# Mutations of a minibinder against a Bacillota histidine kinase

Target, a histidine kinase or one of its domains: MPGGKKVGELMVSLAEYPFVYDTDSLKDAVRVLKEYLNEGKSHRSLLVFSKTKKVAGEKELVGILTVRDILNTIKKNRKCPGEADIFMSWALFYHKDVLEECLVTTVGRAVRPLVKAFVQADDSVTKAVELMMNNNVNLLPVFENKKAVGVIRALDILDYIGELVES

Starting minibinder: MTNEEKAKRAAYDYALEKYGSEDTKIKIEGAATNSDGEDEILVYVRVYDADDPDPELYSDSDEFVKIWYDVKTGEAEVVAQ

Computed backbone of the complex, before any changes:
């Protein structure tokens, strides 16, 4: 790995990702995510910003909402039917009104926690690779101090490596 | 104790002081590290009703807080306003 290349030089800005606010409903998040999937995009996650909280004058990045987070929230949401009655559980999964009740909770309640690691923009790309490997993740949130500024993906690093070998 | 264990303890104590009462409980939901936990650790904390009949399920009244832990200073703080 070239020494001295910084995460901030390869990261993707927060503005380039689909997002929702923490106050949006999980239903809204599902709608946004489904639209990306229908467009053939590779994204299976959404950035979540605080509607109200700021860090250094910028919207706080609350977290990254994944399909797994949505399913876990449905599993943990008290408004969703449990498996107390097999007929009730099966019937409720096919009824639109019940499903909508499961999705009424806010995104802020669903997104927990951030991925297992993060980087600073002035960290080396080598450090980002080590964190991705050690935590078995392909994406890290990027900060400048405590302010979220972007994401770095394993694909962004691969793209850079490809440019080096072709130059 | 590992730096992650120190961070979780500091975050728990911080959250208890800031958000704790006889009617609330604090749970550490997870942590994220920068490097091998030598620099900064971000701790995710849930504040919920002590009388919650089923604490394994999230409630609309739950509060979730992110607490930054500085490994060198041992200080914990909430930065978002």

The site centred on a target loop running from R112 to Q120, which formed backbone hydrogen bonds with the binder's T33. Target F118 and F143 offered aromatic surface to binder W68, and many of the surrounding target residues were basic, including K53, R109, K127 and K146. All structures and binding outcomes described here were predicted computationally, not measured. Each mutant was made from, and compared with, the best design so far; mutated positions always belong to the binder.

## 1. Positions 56 and 57

Changing E to D at position 56 and L to R at position 57 left predicted binding about the same, and neither mutation was kept. In this loop, L57 had rested against target K76 and R78, whereas R57 only grazed N77. D56 lost a faint contact with target K76. These contacts appeared dispensable.

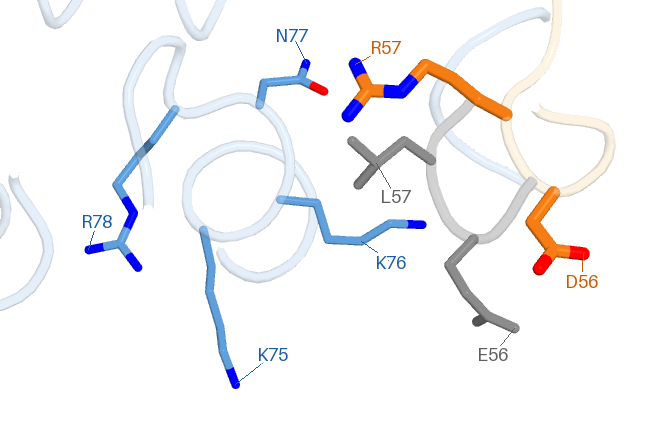
L to R at 57 and E to D at 56 near target K76, N77 and R78, with old side chains gray, new ones orange and target residues blue. Each close-up shows one of several predicted models, with close polar atoms joined by dashes; some don't hold up in repeat predictions, and the text doesn't count them.

## 2. Positions 40 and 68

E to H at position 40 with W to L at position 68 gave a much poorer predicted binder, with no reliable placement. E40, on strand 2, had hydrogen-bonded to target Q120, and W68, on strand 3, had covered F118, F143 and K146. Leucine probably could not replace that broad ring, although either mutation could have been responsible.

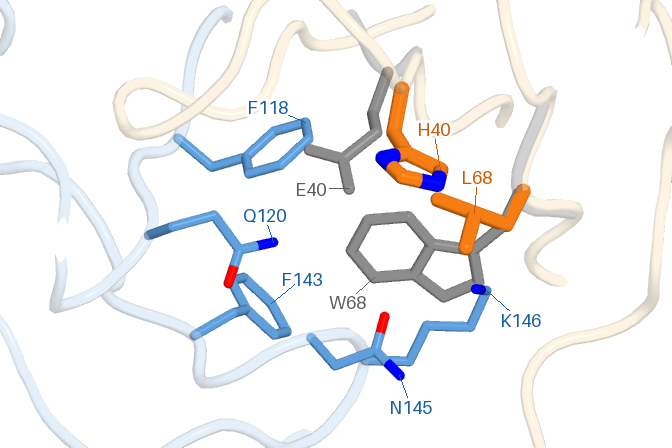
W to L at 68 and E to H at 40, laid onto the earlier pose, near target F118, Q120 and F143.

## 3. Positions 35, 44 and 66

S to A at position 35, Y to R at position 44 and K to Y at position 66 were predicted to impair binding severely, leaving the pose uncertain. Binder S35 and Y44 had made only marginal contacts, while K66 had formed a salt bridge with target E60. Arginine on strand 2 may have been repelled by the basic site.

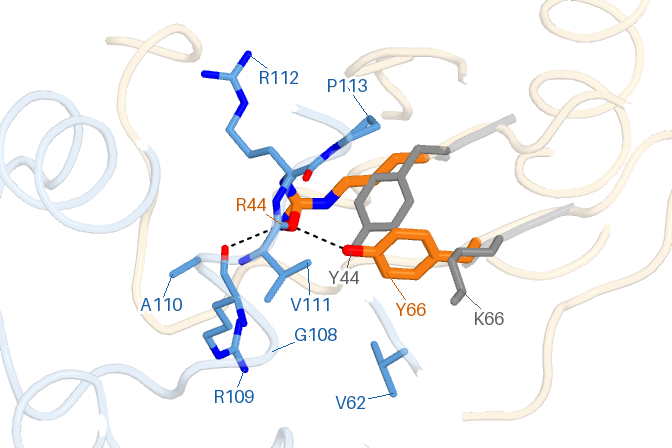
Y to R at 44 and K to Y at 66 near target V62, R109, R112 and P113.

## 4. Positions 40, 58 and 64

With E to R at position 40, Y to F at position 58 and F to A at position 64, the mutant was a far poorer predicted binder and could not be positioned with confidence. Binder Y58 and F64 had both lain against target R112. Aromatic rings suit arginine's flat guanidinium group, so alanine may have removed useful packing; the charge reversal at 40 was another suspect.

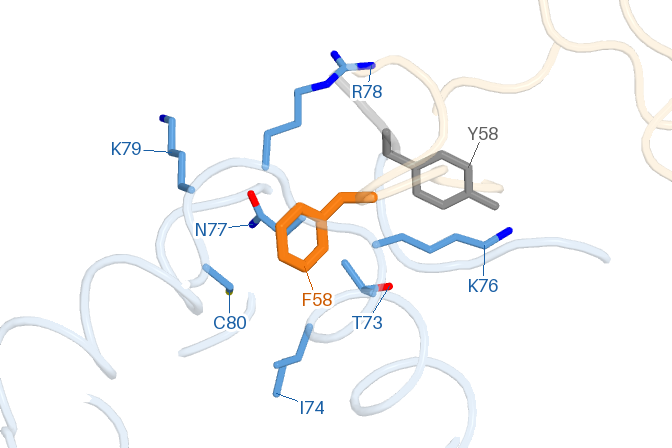
Y to F at 58, laid onto the earlier pose, near target K76, N77 and R78.

## 5. Positions 57, 58 and 77

Predicted binding hardly changed with L to F at position 57, Y to F at position 58 and E to N at position 77, and the starting design was retained. F57 met target K76 and R109, while F58 traded R112 for G108, V111 and P113. N77, on strand 4, gave up a salt bridge with target K146. Phenylalanine at 58 was thus tolerable here, pointing suspicion in mutant 4 toward positions 40 and 64.

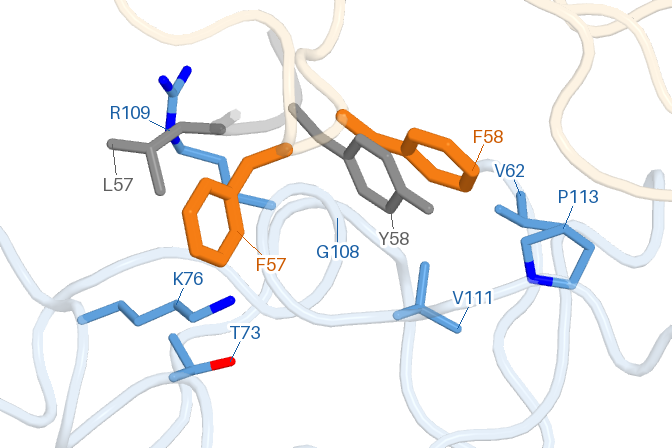
Y to F at 58 and L to F at 57, with the old binder laid onto the new pose, near target K76, R109 and P113.

## 6. Positions 40 and 44

E to Y at position 40 and Y to R at position 44 were predicted to impair binding greatly. No dependable pose emerged. Strand 2 had lost the glutamate that bonded to target Q120 and again carried arginine at 44, but the two effects could not be separated.

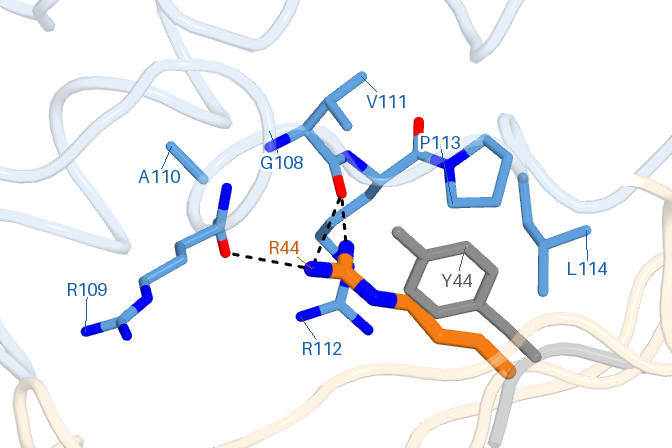
Y to R at 44 near target R109, R112, P113 and L114.

## 7. Positions 31, 36 and 80

A much poorer predicted binder resulted from A to G at position 31, D to S at position 36 and A to K at position 80. Its placement was unresolved. Binder A80 had fitted against target K53 and E60, perhaps leaving little room for lysine. The other two residues had scarcely reached the target, though glycine could have loosened strand 1.

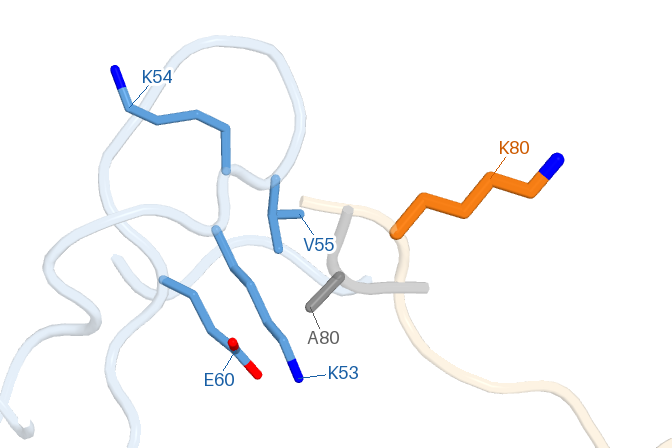
A to K at 80, laid onto the earlier pose, near target K53, V55 and E60.

## 8. Positions 57, 66 and 77

L to V at position 57, K to E at position 66 and E to R at position 77 were predicted to impair binding, and the pose became unreliable. Binder K66 had paired with target E60, and binder E77 with target K146. Both reversals plausibly replaced attraction with repulsion.

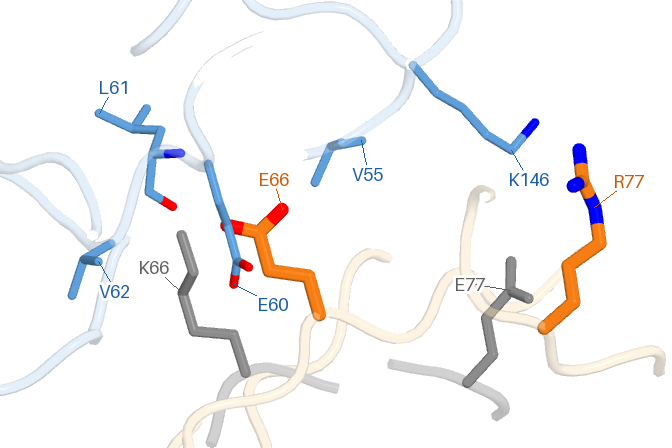
K to E at 66 and E to R at 77 near target E60 and K146.

## 9. Positions 44 and 57

The mutant with Y to R at position 44 and L to K at position 57 was a poorer predicted binder, without a settled pose. Both mutations added positive charge toward a basic surface. Since arginine at 57 had been tolerated in mutant 1, suspicion fell mainly on position 44, where tyrosine had brushed target P113.

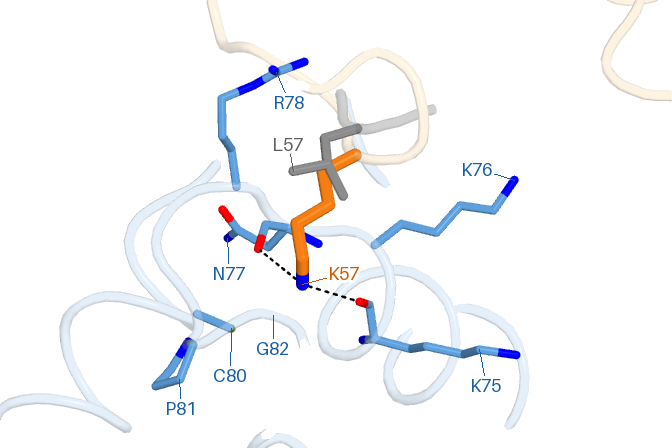
L to K at 57 near target K75, K76 and R78.

## 10. Positions 33, 40 and 42

T to W at position 33, E to Y at position 40 and L to F at position 42 made a far poorer predicted binder that could not be reliably placed. The backbone of binder T33 had paired with target K116 and F118, and L42 had lightly touched F118. Added bulk may have disturbed this close pairing.

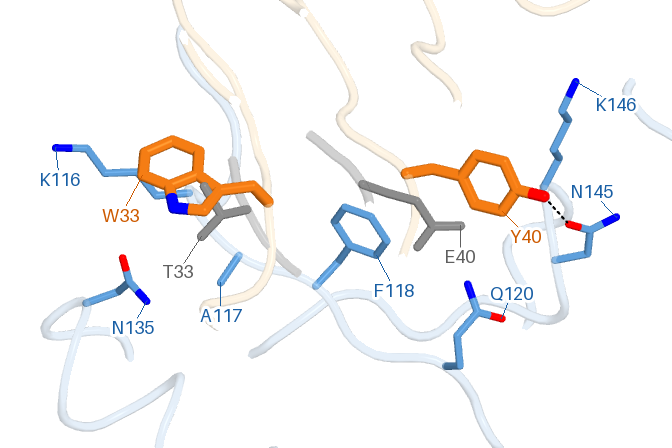
T to W at 33 and E to Y at 40 near target K116, F118 and Q120.

## 11. Positions 29 and 64

E to D at position 29 and F to Y at position 64 were predicted to improve binding, and both were carried forward. Position 29, on strand 1, made no lasting target contact before or after. Y64 left target R112 and only grazed K53, so the contacts did not explain the gain.

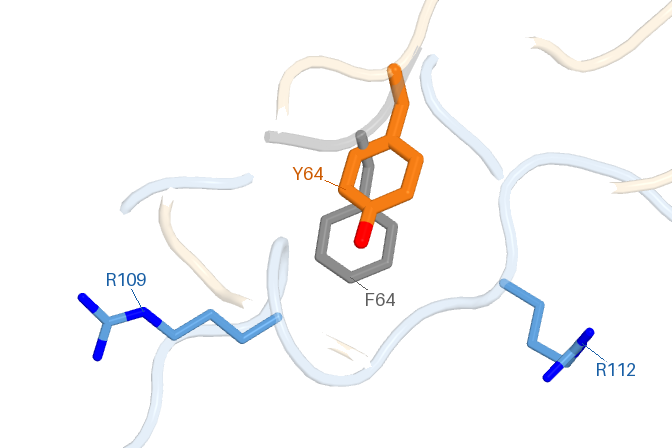
F to Y at 64 near target R109 and R112.

## 12. Positions 63, 64 and 66

E to Y at position 63, Y to F at position 64 and K to T at position 66 yielded a better predicted binder, which became the best design so far. Along strand 3, Y63 replaced a salt bridge to target K53 with packing, while F64 regained R112 and bonded to K53 through its backbone. T66 gave up the salt bridge to target E60. Binder A32 and Y44 gained contact with target V115, so added packing may have outweighed the lost ion pairs.

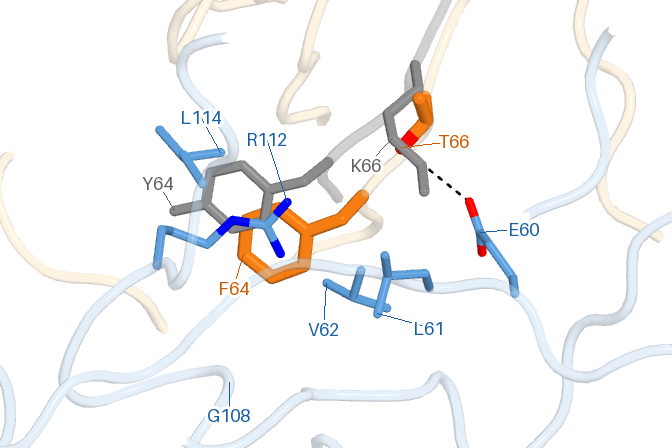
Y to F at 64 and K to T at 66 near target E60, L61 and R112.

## 13. Positions 32, 58 and 60

Binding was predicted to be greatly impaired by A to G at position 32, Y to W at position 58 and D to Q at position 60. The pose was uncertain, but each mutation altered a contact. Binder A32 had lain against target V115 and K116, Y58 against R109 and R112, and D60 had formed a salt bridge with R109, which neutral glutamine cannot make.

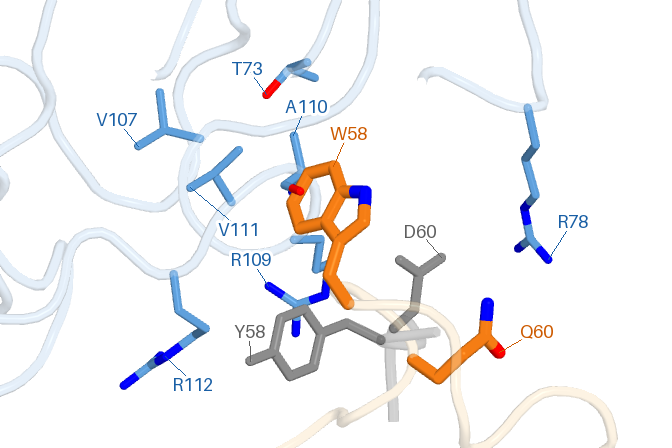
Y to W at 58 and D to Q at 60, laid onto the earlier pose, near target R109 and R112.

## 14. Positions 31, 32 and 34

A to Q at position 31, A to L at position 32 and N to A at position 34 produced a much poorer predicted binder with no trustworthy pose. Leucine may have crowded target V115 and K116, while alanine removed the side chain that had met target F118.

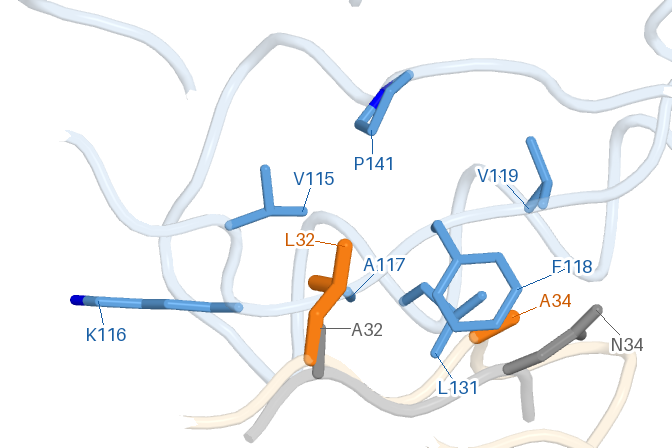
A to L at 32 and N to A at 34, laid onto the earlier pose, near target V115, K116 and F118.

## 15. Positions 34 and 54

N to L at position 34 and D to E at position 54 were predicted to impair binding severely, again leaving placement unclear. Binder D54 had only skimmed target R78, making position 34 the likelier cause. Neither leucine nor alanine supplies asparagine's polar amide beside target F118.

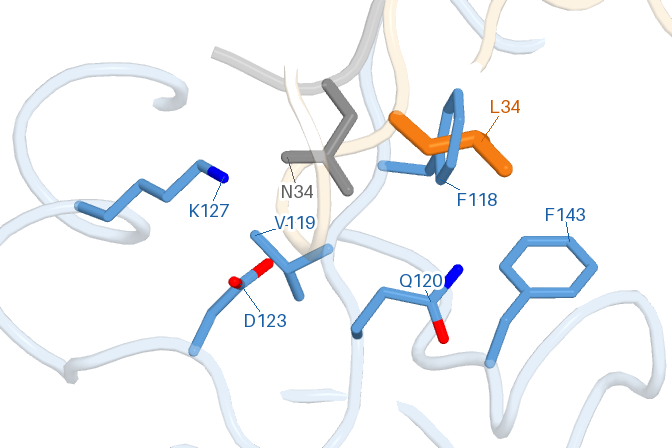
N to L at 34, laid onto the earlier pose, near target F118, D123 and K127.

## 16. Positions 44, 64 and 81

Y to N at position 44, F to A at position 64 and Q to M at position 81 gave a far poorer predicted binder, whose pose was unresolved. Binder Q81 had bonded to target K54 through its backbone, as methionine also could. Losing the rings against target L114, V115 and R112 seemed more costly.

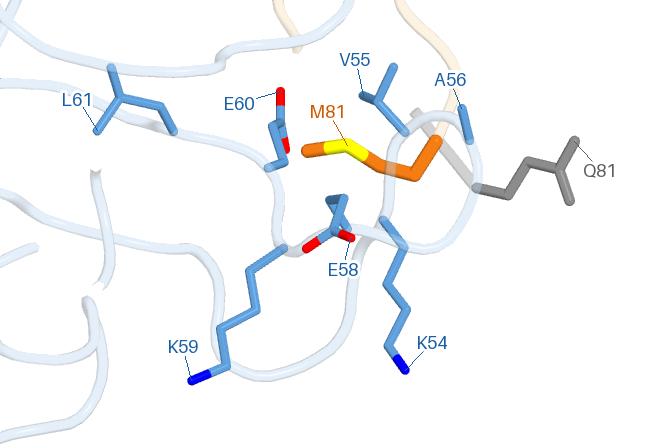
Q to M at 81, laid onto the earlier pose, near target K54, V55 and E60.

## 17. Positions 44, 57 and 64

With Y to F at position 44, L to Q at position 57 and F to R at position 64, binding was predicted to be strongly impaired. F44 shifted toward target P113, Q57 lost R78, and R64 left K53 and R112 for V62 and G108. Binder Y58 also lost target R112, and D60 its salt bridge to R109, suggesting that the added arginine unsettled this basic patch.

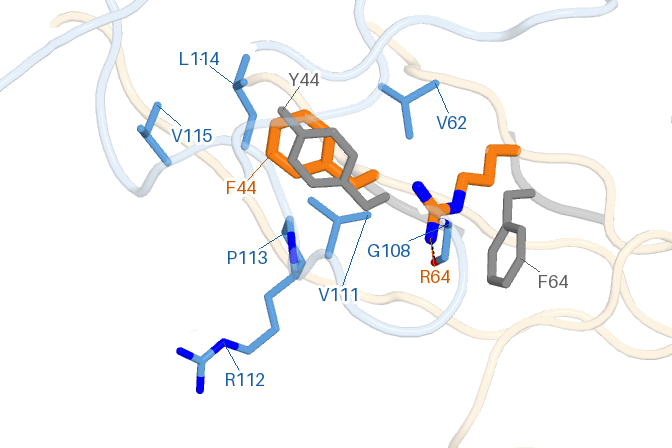
F to R at 64 and Y to F at 44 near target V62, G108, R112 and P113.

## 18. Positions 31, 40 and 51

A to I at position 31, E to Y at position 40 and D to N at position 51 made a far better predicted binder, and all were kept. I31 remained marginal, and N51 made no steady contact. Y40 exchanged target Q120 for a hydrogen bond to N145 and packing against K146, while binder N34 recovered hydrogen bonds to F118 and D123. Tyrosine was the likeliest contributor, though it was never tested alone; its poor showing in mutants 6 and 10 may have reflected the accompanying mutations or the earlier background.

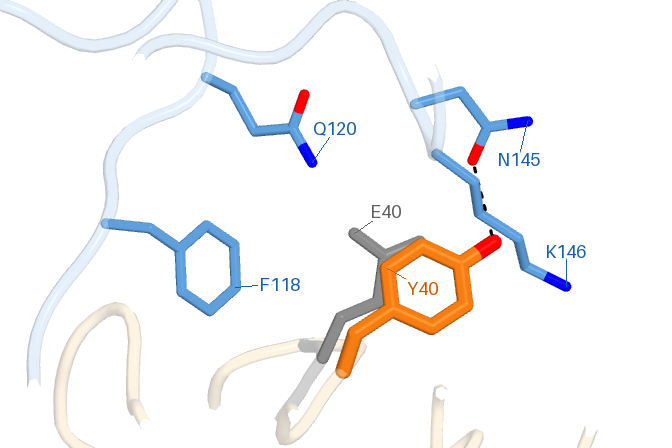
E to Y at 40 near target F118, Q120, N145 and K146.

## What the predictions favored

Mutant 18 was the best design overall, a far better predicted binder than the start, with a confidently modelled interface. It carried D29, I31, Y40, N51, Y63 and T66.

Final sequence: MTNEEKAKRAAYDYALEKYGSEDTKIKIDGIATNSDGEDYILVYVRVYDANDPDPELYSDSDYFVTIWYDVKTGEAEVVAQ

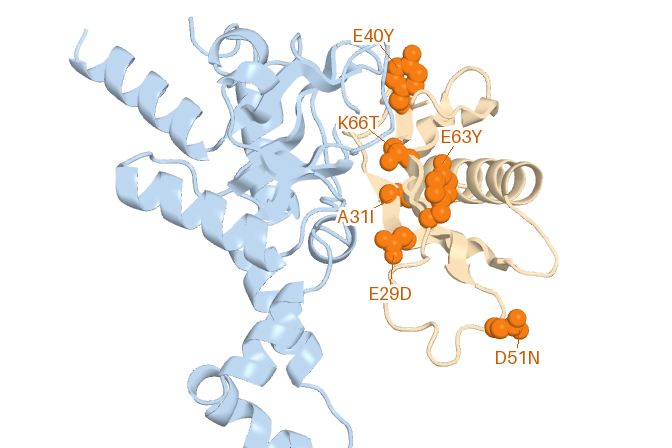
The final complex, with the target pale blue, the binder pale orange and side chains differing from the start as orange spheres.

Because mutations always came in groups, individual preferences remained inferences. The predictions favored a close fit to target K116 through F118, with small A32, backbone pairing by T33 and polar N34 reaching D123 and K127. They favored binder W68 and L42 over target F118 and F143, Y40 toward N145 and K146, and Y44 against L114. Aromatic residues at binder positions 58 and 64 and acidic D60 suited target R109 and R112, while compact A80 lay against K53. Binder position 57 and the salt bridges from 66 and 77 appeared more negotiable. The changes to avoid were arginine at 40, 44 or 64, charge reversal at 66 and 77 together, added bulk at 32, 33 or 80, and loss of the amide at 34 or the rings at 44, 64 and 68.